# Side-chain replacements in a minibinder for the Physalis mottle virus capsid protein

The target is the capsid protein of Physalis mottle virus.

Target sequence: MDSSEVVKVKQASIPAPGSILSQPNTEQSPAIVLPFQFEATTFGTAETAAQVSLQTADPITKLTAPYRHAQIVECKAILTPTDLAVSNPLTVYLAWVPANSPATPTQILRVYGGQSFVLGGAISAAKTIEVPLNLDSVNRMLKDSVTYTDTPKLLAYSRAPTNPSKIPTASIQISGRIRLSKPMLIAN

Starting binder sequence: GEDDEDLSEEEQLEELKKRIEENSDNEDYRKLAEIADELFKKLHEAGVISDNPVEVEFLDPNIIMELLDEVGSIDFHIVLQLYRDIYLEKRQ

Co-folded model of the target and the binder:
């Protein structure tokens, strides 16, 4: 992928013309980009119908609490079947939607970008599946000032398996990176 | 209730610095300080103070979450800002 994206340190590490260093305001802090990951939901023990909002996820709230600005740089859902999925196949439905979307997990295939994945069985045996959040189509700004904005959520669904497992047969991890700037405590 | 909001910003910062110093023997605080030092040292060596993000590629997200849990969001931020200030003072 092209390394010219604004969010990469490579831009920050390139010696800038003196104009940046000559600015009189020395109280601005640099933005930092920190990784996050968390388990969003699991499948296989029962019917799963989940809506997972980034703005309320515990790792997100902890990372963003001391900053006035927080912006999604990269985010994806990572769907991983366990060994139990081989004998316990299931279909998982996923969609990234805006926070204000009225869609429910049972309506995923009616949503633009909604997808289904068949996990397990002999044919699907090995696949971690990544479903990236399309940053061009969503509000990337998680937090502006002291208010979290409505940011995307992941809809996830699977029917109750005919032969439920006691232990999950698949899971979703949400993984990404978040840009933090304008700290609240020292700068103000 | 806390009455930290009645203190001036300088007084609040001094209370937070004192708390950081009181935890100087804590392994999680030391690890966070090492991360902050390396982060802002790299920015300083690049000669750039800007809005461009500094990537923390060497950090495992699990380590970040553990430090946030053990140190707390406020102390986590304060340690980062203390090291930012150190390297800003070197930016002559």
């Amino acid at each position: 992928m092209d390394s010219s994206e604004v969010v990469k340190v490579k831009q920050a590490s390139i010696p800038a013309p003196g104009s940046i260093l000559s600015q009189p305001n020395t109280e601005q802090s640099p933005a930092i980009v920190l990784p996050f990951q968390f388990e969003a939901t699991t499948f296989g023990t029962a019917e799963t119908a989940a809506q997972v909002s980034l703005q309320t996820a515990d790792p997100i709230t902890k990372l963003t609490a001391p900053y006035r600005h927080a912006q999604i740089v990269e985010c994806k859902a990572i769907l991983t079947p366990t060994d139990l999925a081989v004998s316990n196949p299931l279909t998982v439905y996923l969609a990234w939607v805006p926070a204000n979307s009225p869609a429910t997990p049972t309506q995923i295939l009616r949503v633009y970008g909604g997808q289904s994945f068949v996990l397990g069985g002999a044919i699907s045996a090995a696949k971690t599946i990544e479903v990236p959040l399309n940053l061009d189509s969503v509000n990337r700004m998680l937090k502006d000032s002291v208010t979290y904005t409505d940011t995307p959520k992941l809809l996830a669904y699977s029917r109750a398996p005919t032969n439920p497992s006691k232990i999950p047969t698949a899971s979703i991890q949400i993984s990404g990176r978040i840009r933090l700037s304008k700290p609240m405590l020292i700068a103000n | 209730g806390e009455d930290d909001e009645d203190l001036s910003e300088e007084e609040q910062l001094e209370e937070l610095k004192k708390r950081i110093e009181e935890n100087s023997d804590n392994e999680d605080y030391r690890k966070l300080a090492e991360i902050a030092d390396e982060l802002f040292k790299k920015l300083h060596e690049a000669g750039v103070i800007s809005d461009n993000p500094v990537e923390v590629e060497f950090l495992d997200p699990n380590i970040i979450m553990e430090l946030l849990d053990e140190v707390g969001s406020i102390d986590f931020h304060i340690v980062l800002q203390l090291y930012r200030d150190i390297y800003l003072e070197k930016r002559q």

Every structure and every effect on binding described here is a computed estimate, presumably reasonable but never measured.

(1) Predicted binding after the binder replacements D60N+R84S is just as poor as that of the starting design, which remains the current lead. D60N removes a negative charge from a loop, and R84S removes a long, positive side chain from helix 4. Neither design takes a well-defined position on the target, so there are no contacts to compare.

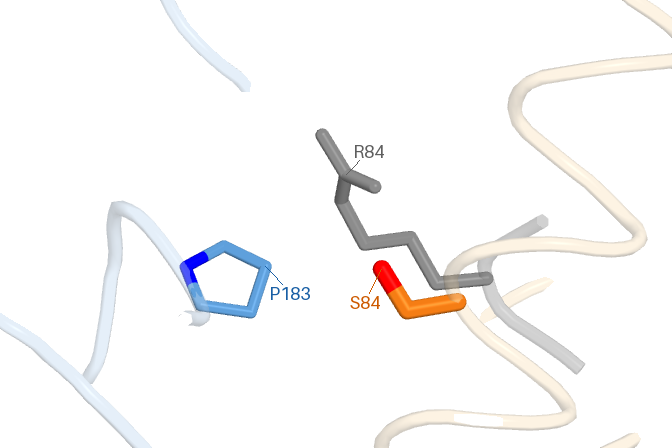
R84S near target P183, with the old binder overlaid on the new pose, the old side chain in gray, the new one in orange and the target residue in blue. Here and below, any dashes link polar atoms that lie close in one sampled model; the text goes by what most predictions agree on, which may be fewer bonds.

(2) If D60N+I74R is applied to the binder, binding is expected to stay flat and poor. The same loop replacement now comes with a change from a hydrophobic to a positive side chain in helix 4. The binder's placement is still uncertain, and neither replacement is kept.

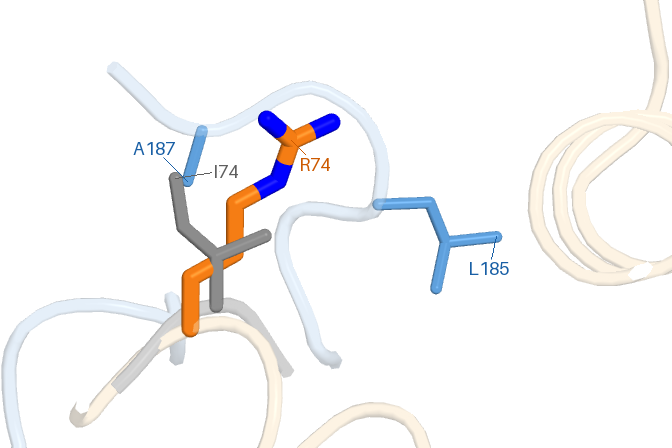
I74R, with target L185 and A187.

(3) Next is N52F+P53W+V54L, and the resulting binder is modelled as no tighter than the current lead. Three consecutive loop residues become larger and hydrophobic. Such side chains generally need a matching surface to bury against, and no clear binding mode emerges here. The starting design stays.

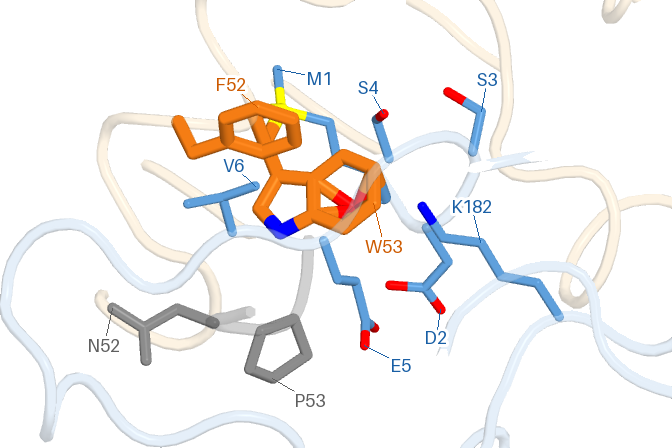
P53W and N52F with target M1 through V6 and K182, the old binder overlaid on the new pose.

(4) Computed binding after D51Y+M65Q+Q81I is on par with the weak binding of the current lead. A loop acid becomes aromatic, a helix 3 position becomes polar and a helix 4 position becomes hydrophobic. The binder again has no reliable placement, and the variant is set aside.

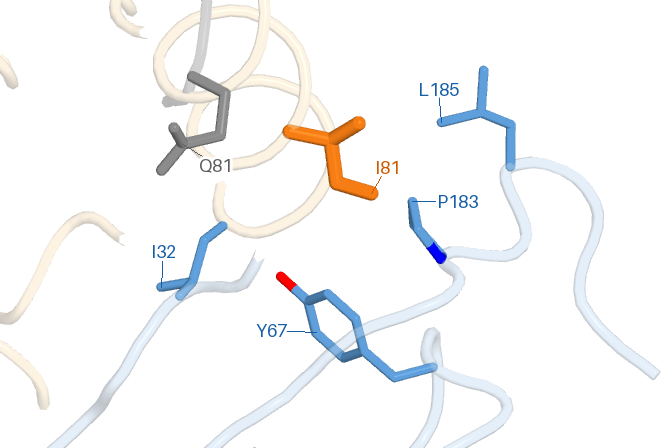
Q81I with target I32, Y67, P183 and L185, the old binder overlaid on the new pose.

(5) If I49D is applied, predicted binding goes up sharply. The binder now settles into a defined position, although its new loop aspartate only grazes target P30. Aspartate may suit an exposed loop better than isoleucine does in this sequence, but so faint a contact cannot explain the gain. This variant becomes the current lead.

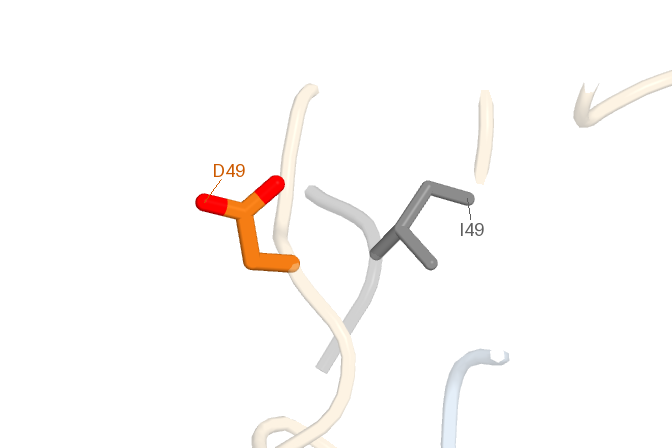
I49D, with the old binder overlaid on the new pose and no target residue near enough to draw.

(6) The replacement under test is Y83V, and it gives a looser predicted binder than the current lead. Neither side chain at this helix 4 position keeps a contact with the target, yet the binder shifts. Binder E9 gains a hydrogen bond to target N188, and binder S50 bonds to target Q28 and the S29 backbone. Meanwhile binder F40, M65 and S73 lose their packing against target I32, Q37 and K62, respectively. The tyrosine, which is retained, may support the binder's own shape.

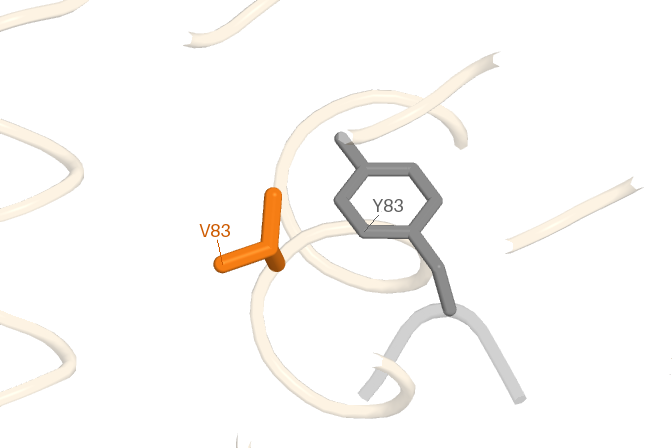
Y83V, with the old binder overlaid on the new pose and no target residue in range.

(7) Binding after N62E+Q81H+K90L is predicted to be far worse than that of the current lead. In helix 3, binder N62 hydrogen-bonds to target Q37, which the glutamate hardly reaches. In helix 4, binder Q81 only brushes target I186, whereas histidine bonds to target Y67 and rests against both it and target P183. Binder position 90 has no lasting contact either way. The new contacts belong to a different binding arrangement, so they are not simply added to the old interface. All three replacements are dropped.

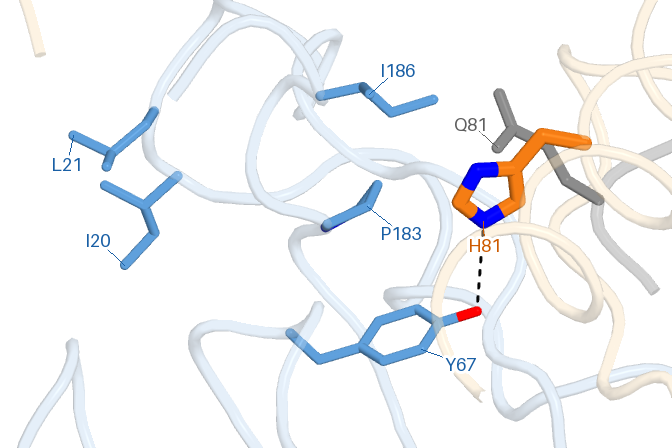
Q81H, with target I20, L21, Y67, P183 and I186.

(8) With R30K applied, binding is expected to rise slightly. This helix 2 replacement keeps the positive charge, and neither residue steadily touches the target. Elsewhere, binder V54 gains packing against target I32, and binder P61 against target F36, which suggests a small indirect improvement in fit. R30K joins I49D in the current lead.

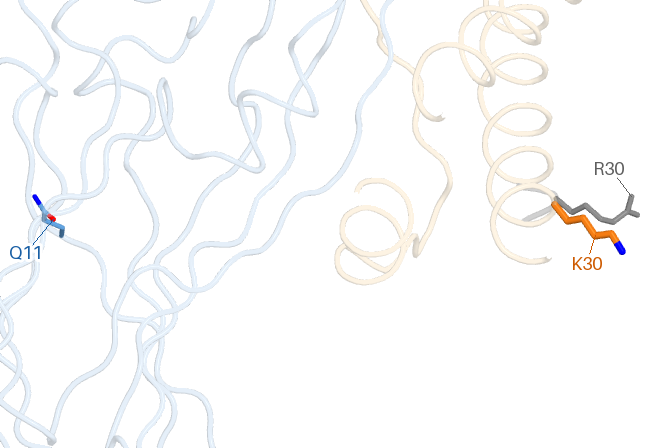
R30K, with target Q11.

(9) The next variant, L43F+I64L, is modelled as a much looser binder than the current lead. Binder L43 in helix 2 lies against target P30, and binder I64 in helix 3 against target P35. After the replacements, the binder has no clear placement. Both positions remain hydrophobic, so size or shape probably matters at one or both, and the pair is not kept.

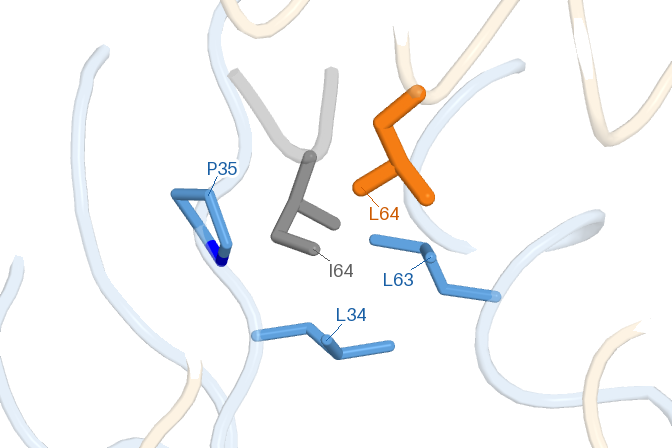
I64L, with target L34, P35 and L63.

(10) Computed binding after D49I+N62P is far worse than that of the current lead. Binder D49 lightly touches target Q28 and binder N62 hydrogen-bonds to target Q37, whereas the variant has no settled position. Proline lacks a backbone NH and restricts the chain, so it could disturb helix 3, but this pair alone cannot assign the loss. The current lead stands.

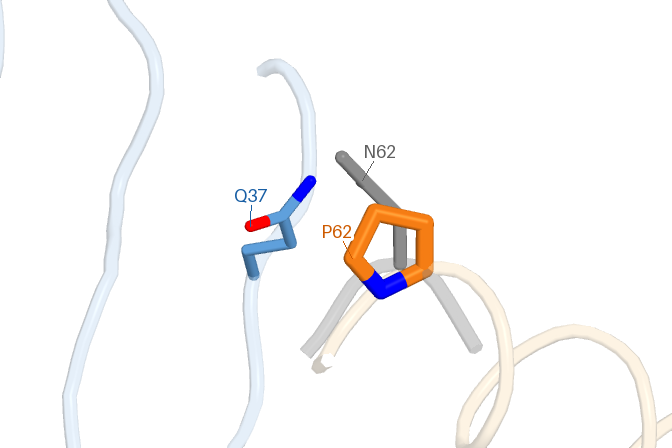
N62P, with target Q37.

(11) If I64L+L68F is applied, predicted binding falls steeply. Both positions are in helix 3, where binder I64 meets target P35 and binder L68 fits against target K62 and L63. The variant loses its defined placement and is discarded. I64L is shared with variant 9, which makes it a suspect, although each variant also introduces a bulky phenylalanine.

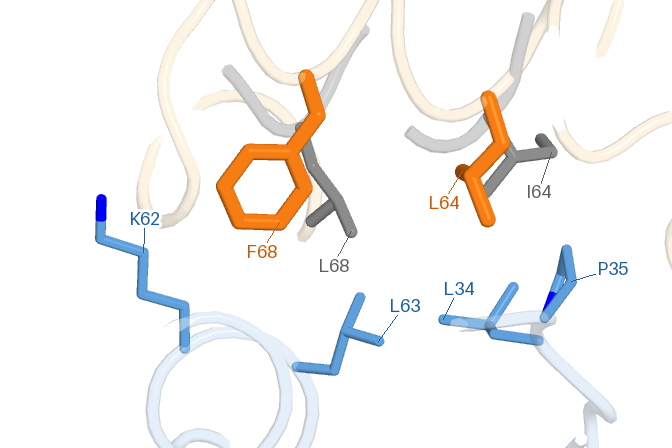
L68F and I64L with target L34, P35, K62 and L63, the old binder overlaid on the new pose.

(12) Here D49T+P61M+I64F is evaluated, and the result is a far looser predicted binder than the current lead. Besides the marginal loop contact with target Q28, it alters binder P61, which nestles against target P35, F36 and Q37, and binder I64, which also meets P35. No dependable pose remains. Larger side chains may fit this patch poorly, though the three effects cannot be separated, and none is carried forward.

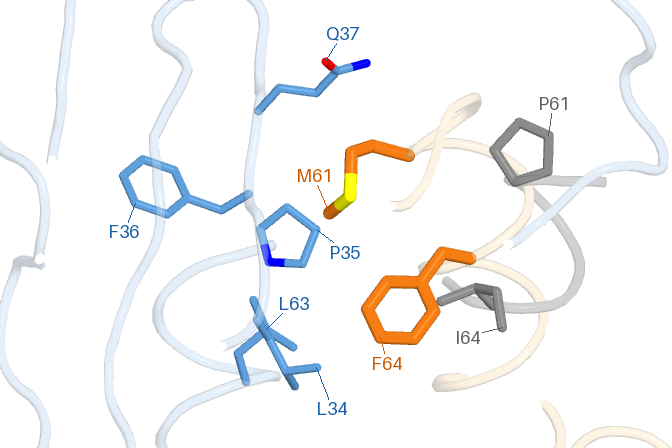
P61M and I64F with target L34, P35, F36, Q37 and L63, the old binder overlaid on the new pose.

(13) Modelled binding after D49I alone is about level with that of the current lead, which keeps D49. The aspartate skims target Q28, and the isoleucine skims Q28 and S29. Binder S8, E9 and E10 gain packing against target P15, I20 and S13, while binder L43 loses target P30 and binder V54 loses its contacts with target A31 and I32. The large benefit in variant 5 therefore seems to depend on context, since reversing it costs little with R30K present. The comparison also points to N62P as the likely source of the loss in variant 10.

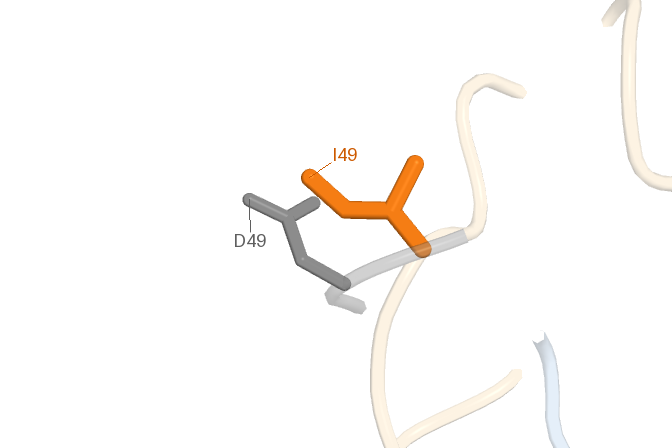
D49I, with the old binder overlaid on the new pose and no target residue close enough to show.

(14) If H77Q+L88T is applied to helix 4, binding is expected to drop a long way. Binder H77 hydrogen-bonds to the backbone of target K62 and lies against target L63 and P66. Glutamine instead bonds to the target's L63 backbone and Y67, and packs against P66 and Y67. Binder position 88 moves from target P30 to L21. As the binder shifts, its N-terminal region gains contacts with target L185 and T26, but its V54 loses backbone hydrogen bonds to target A31 and V33 and packing against I32. That lost pairing may outweigh the gains, and neither replacement is kept.

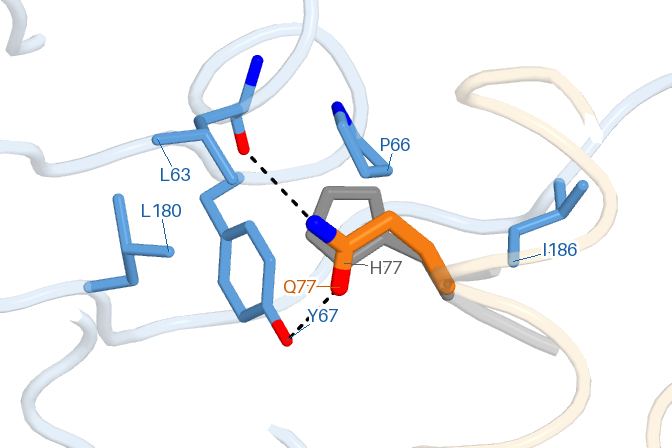
H77Q with target L63, P66, Y67, L180 and I186, the old binder overlaid on the new pose.

(15) The pair under test is V54N+R84S, and it gives a tighter predicted binder than the current lead. In the loop, binder V54 pairs its backbone with target A31 and V33 and leans on I32. Asparagine keeps the A31 bond, packs against target Q28 and hydrogen-bonds to that residue's backbone. In helix 4, binder R84 rests on target P30 and P183, while the smaller serine sits against target I32. The binder shifts: its V56 now pairs with target A31 and V33 and its Y29 reaches target A187, while its L39 and F40 leave target I32 and its L43 leaves target P30. The new backbone alignment may fit better, but neither replacement can be credited alone, and R84S brought no gain in variant 1. Both enter the current lead.

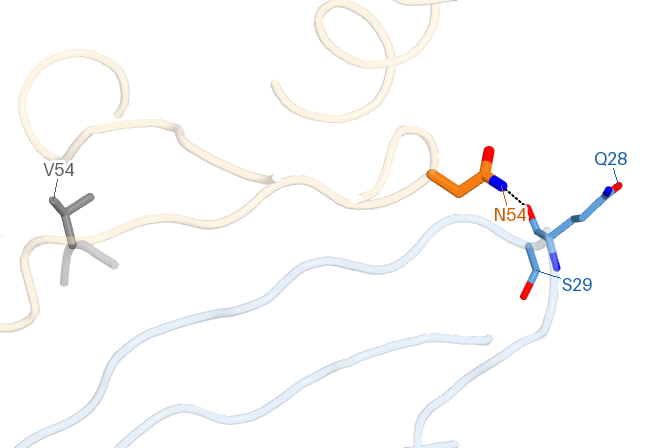
V54N with target Q28 and S29, the old binder overlaid on the new pose.

(16) Predicted binding after D60N+N62K+I74R is better than that of the current lead. Binder position 60 grazes target P35 before and after, and lysine at binder position 62 gives up the hydrogen bond to target Q37 for a faint touch. Binder I74 has no stable contact, whereas arginine reaches target I186; binder Y29 loses target A187. The added packing may help, as may the more positive net charge, but the effects are not isolated. D60N+I74R made no difference in variant 2, which lacked both N62K and a defined pose. All three are carried forward.

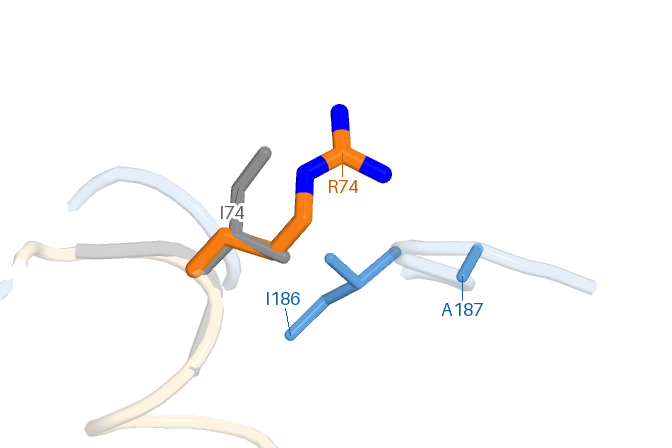
I74R, with target I186 and A187.

(17) If N54S is applied, computed binding goes down sharply. Both loop residues make the same backbone hydrogen bond to target A31, so the local contact does not explain the loss. The binder shifts, bringing its E9 and Q12 onto target A187 and its L16 onto target I186, while its F58 leaves target I32 and L34 and its P61 leaves target F36. Asparagine may favor a loop shape that preserves this central packing, and it is retained.

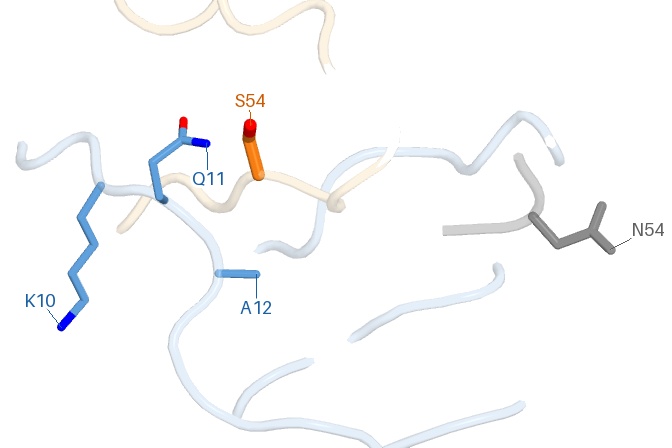
N54S with target K10, Q11 and A12, the old binder overlaid on the new pose.

The best design overall is variant 16. It carries R30K+I49D+V54N+D60N+N62K+I74R+R84S and is predicted to bind far better than the starting design, through a well-defined interface.

Final binder sequence: GEDDEDLSEEEQLEELKKRIEENSDNEDYKKLAEIADELFKKLHEAGVDSDNPNEVEFLNPKIIMELLDEVGSRDFHIVLQLYSDIYLEKRQ

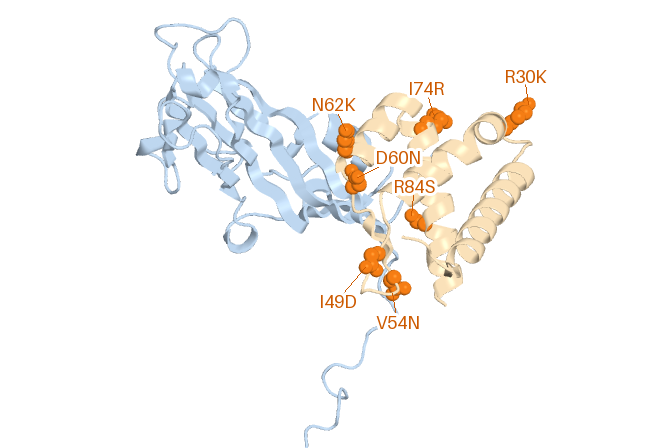
The whole final complex, with the target in pale blue, the binder in pale orange and side chains that differ from the start as orange spheres.

The predictions favor a binder that lays a strand along target residues 31 to 34. Binder N54, V56 and F58 supply backbone hydrogen bonds to target A31 and V33, and the aromatic F58 covers target I32 and L34. Acidic side chains suit binder positions 55 and 57, where glutamates form salt bridges with target R179 and R177, respectively.

Around that strand, the predictions favor closely fitted hydrophobic side chains. Binder P61, I64, M65 and L68 cover target P35 to Q37, K62 and L63, while binder F76 and L80 meet target I32, L34 and L63. Polar residues complete the interface: binder H77 bonds to the backbone of target K62 and L63, binder Q81 to target Y67, and binder N26 to target N188. A small serine at binder position 84 and a long arginine at 74 fit against target I32 and I186, though each was tested only in combination.

The predictions argue against serine at binder position 54, valine at 83 and probably proline at 62. They also disfavor the tested combinations that reshape binder positions 43, 61, 64 and 68 or replace H77 or Q81. New contacts at the periphery appear to be a poor trade when the central backbone pairing and hydrophobic packing are lost without replacement.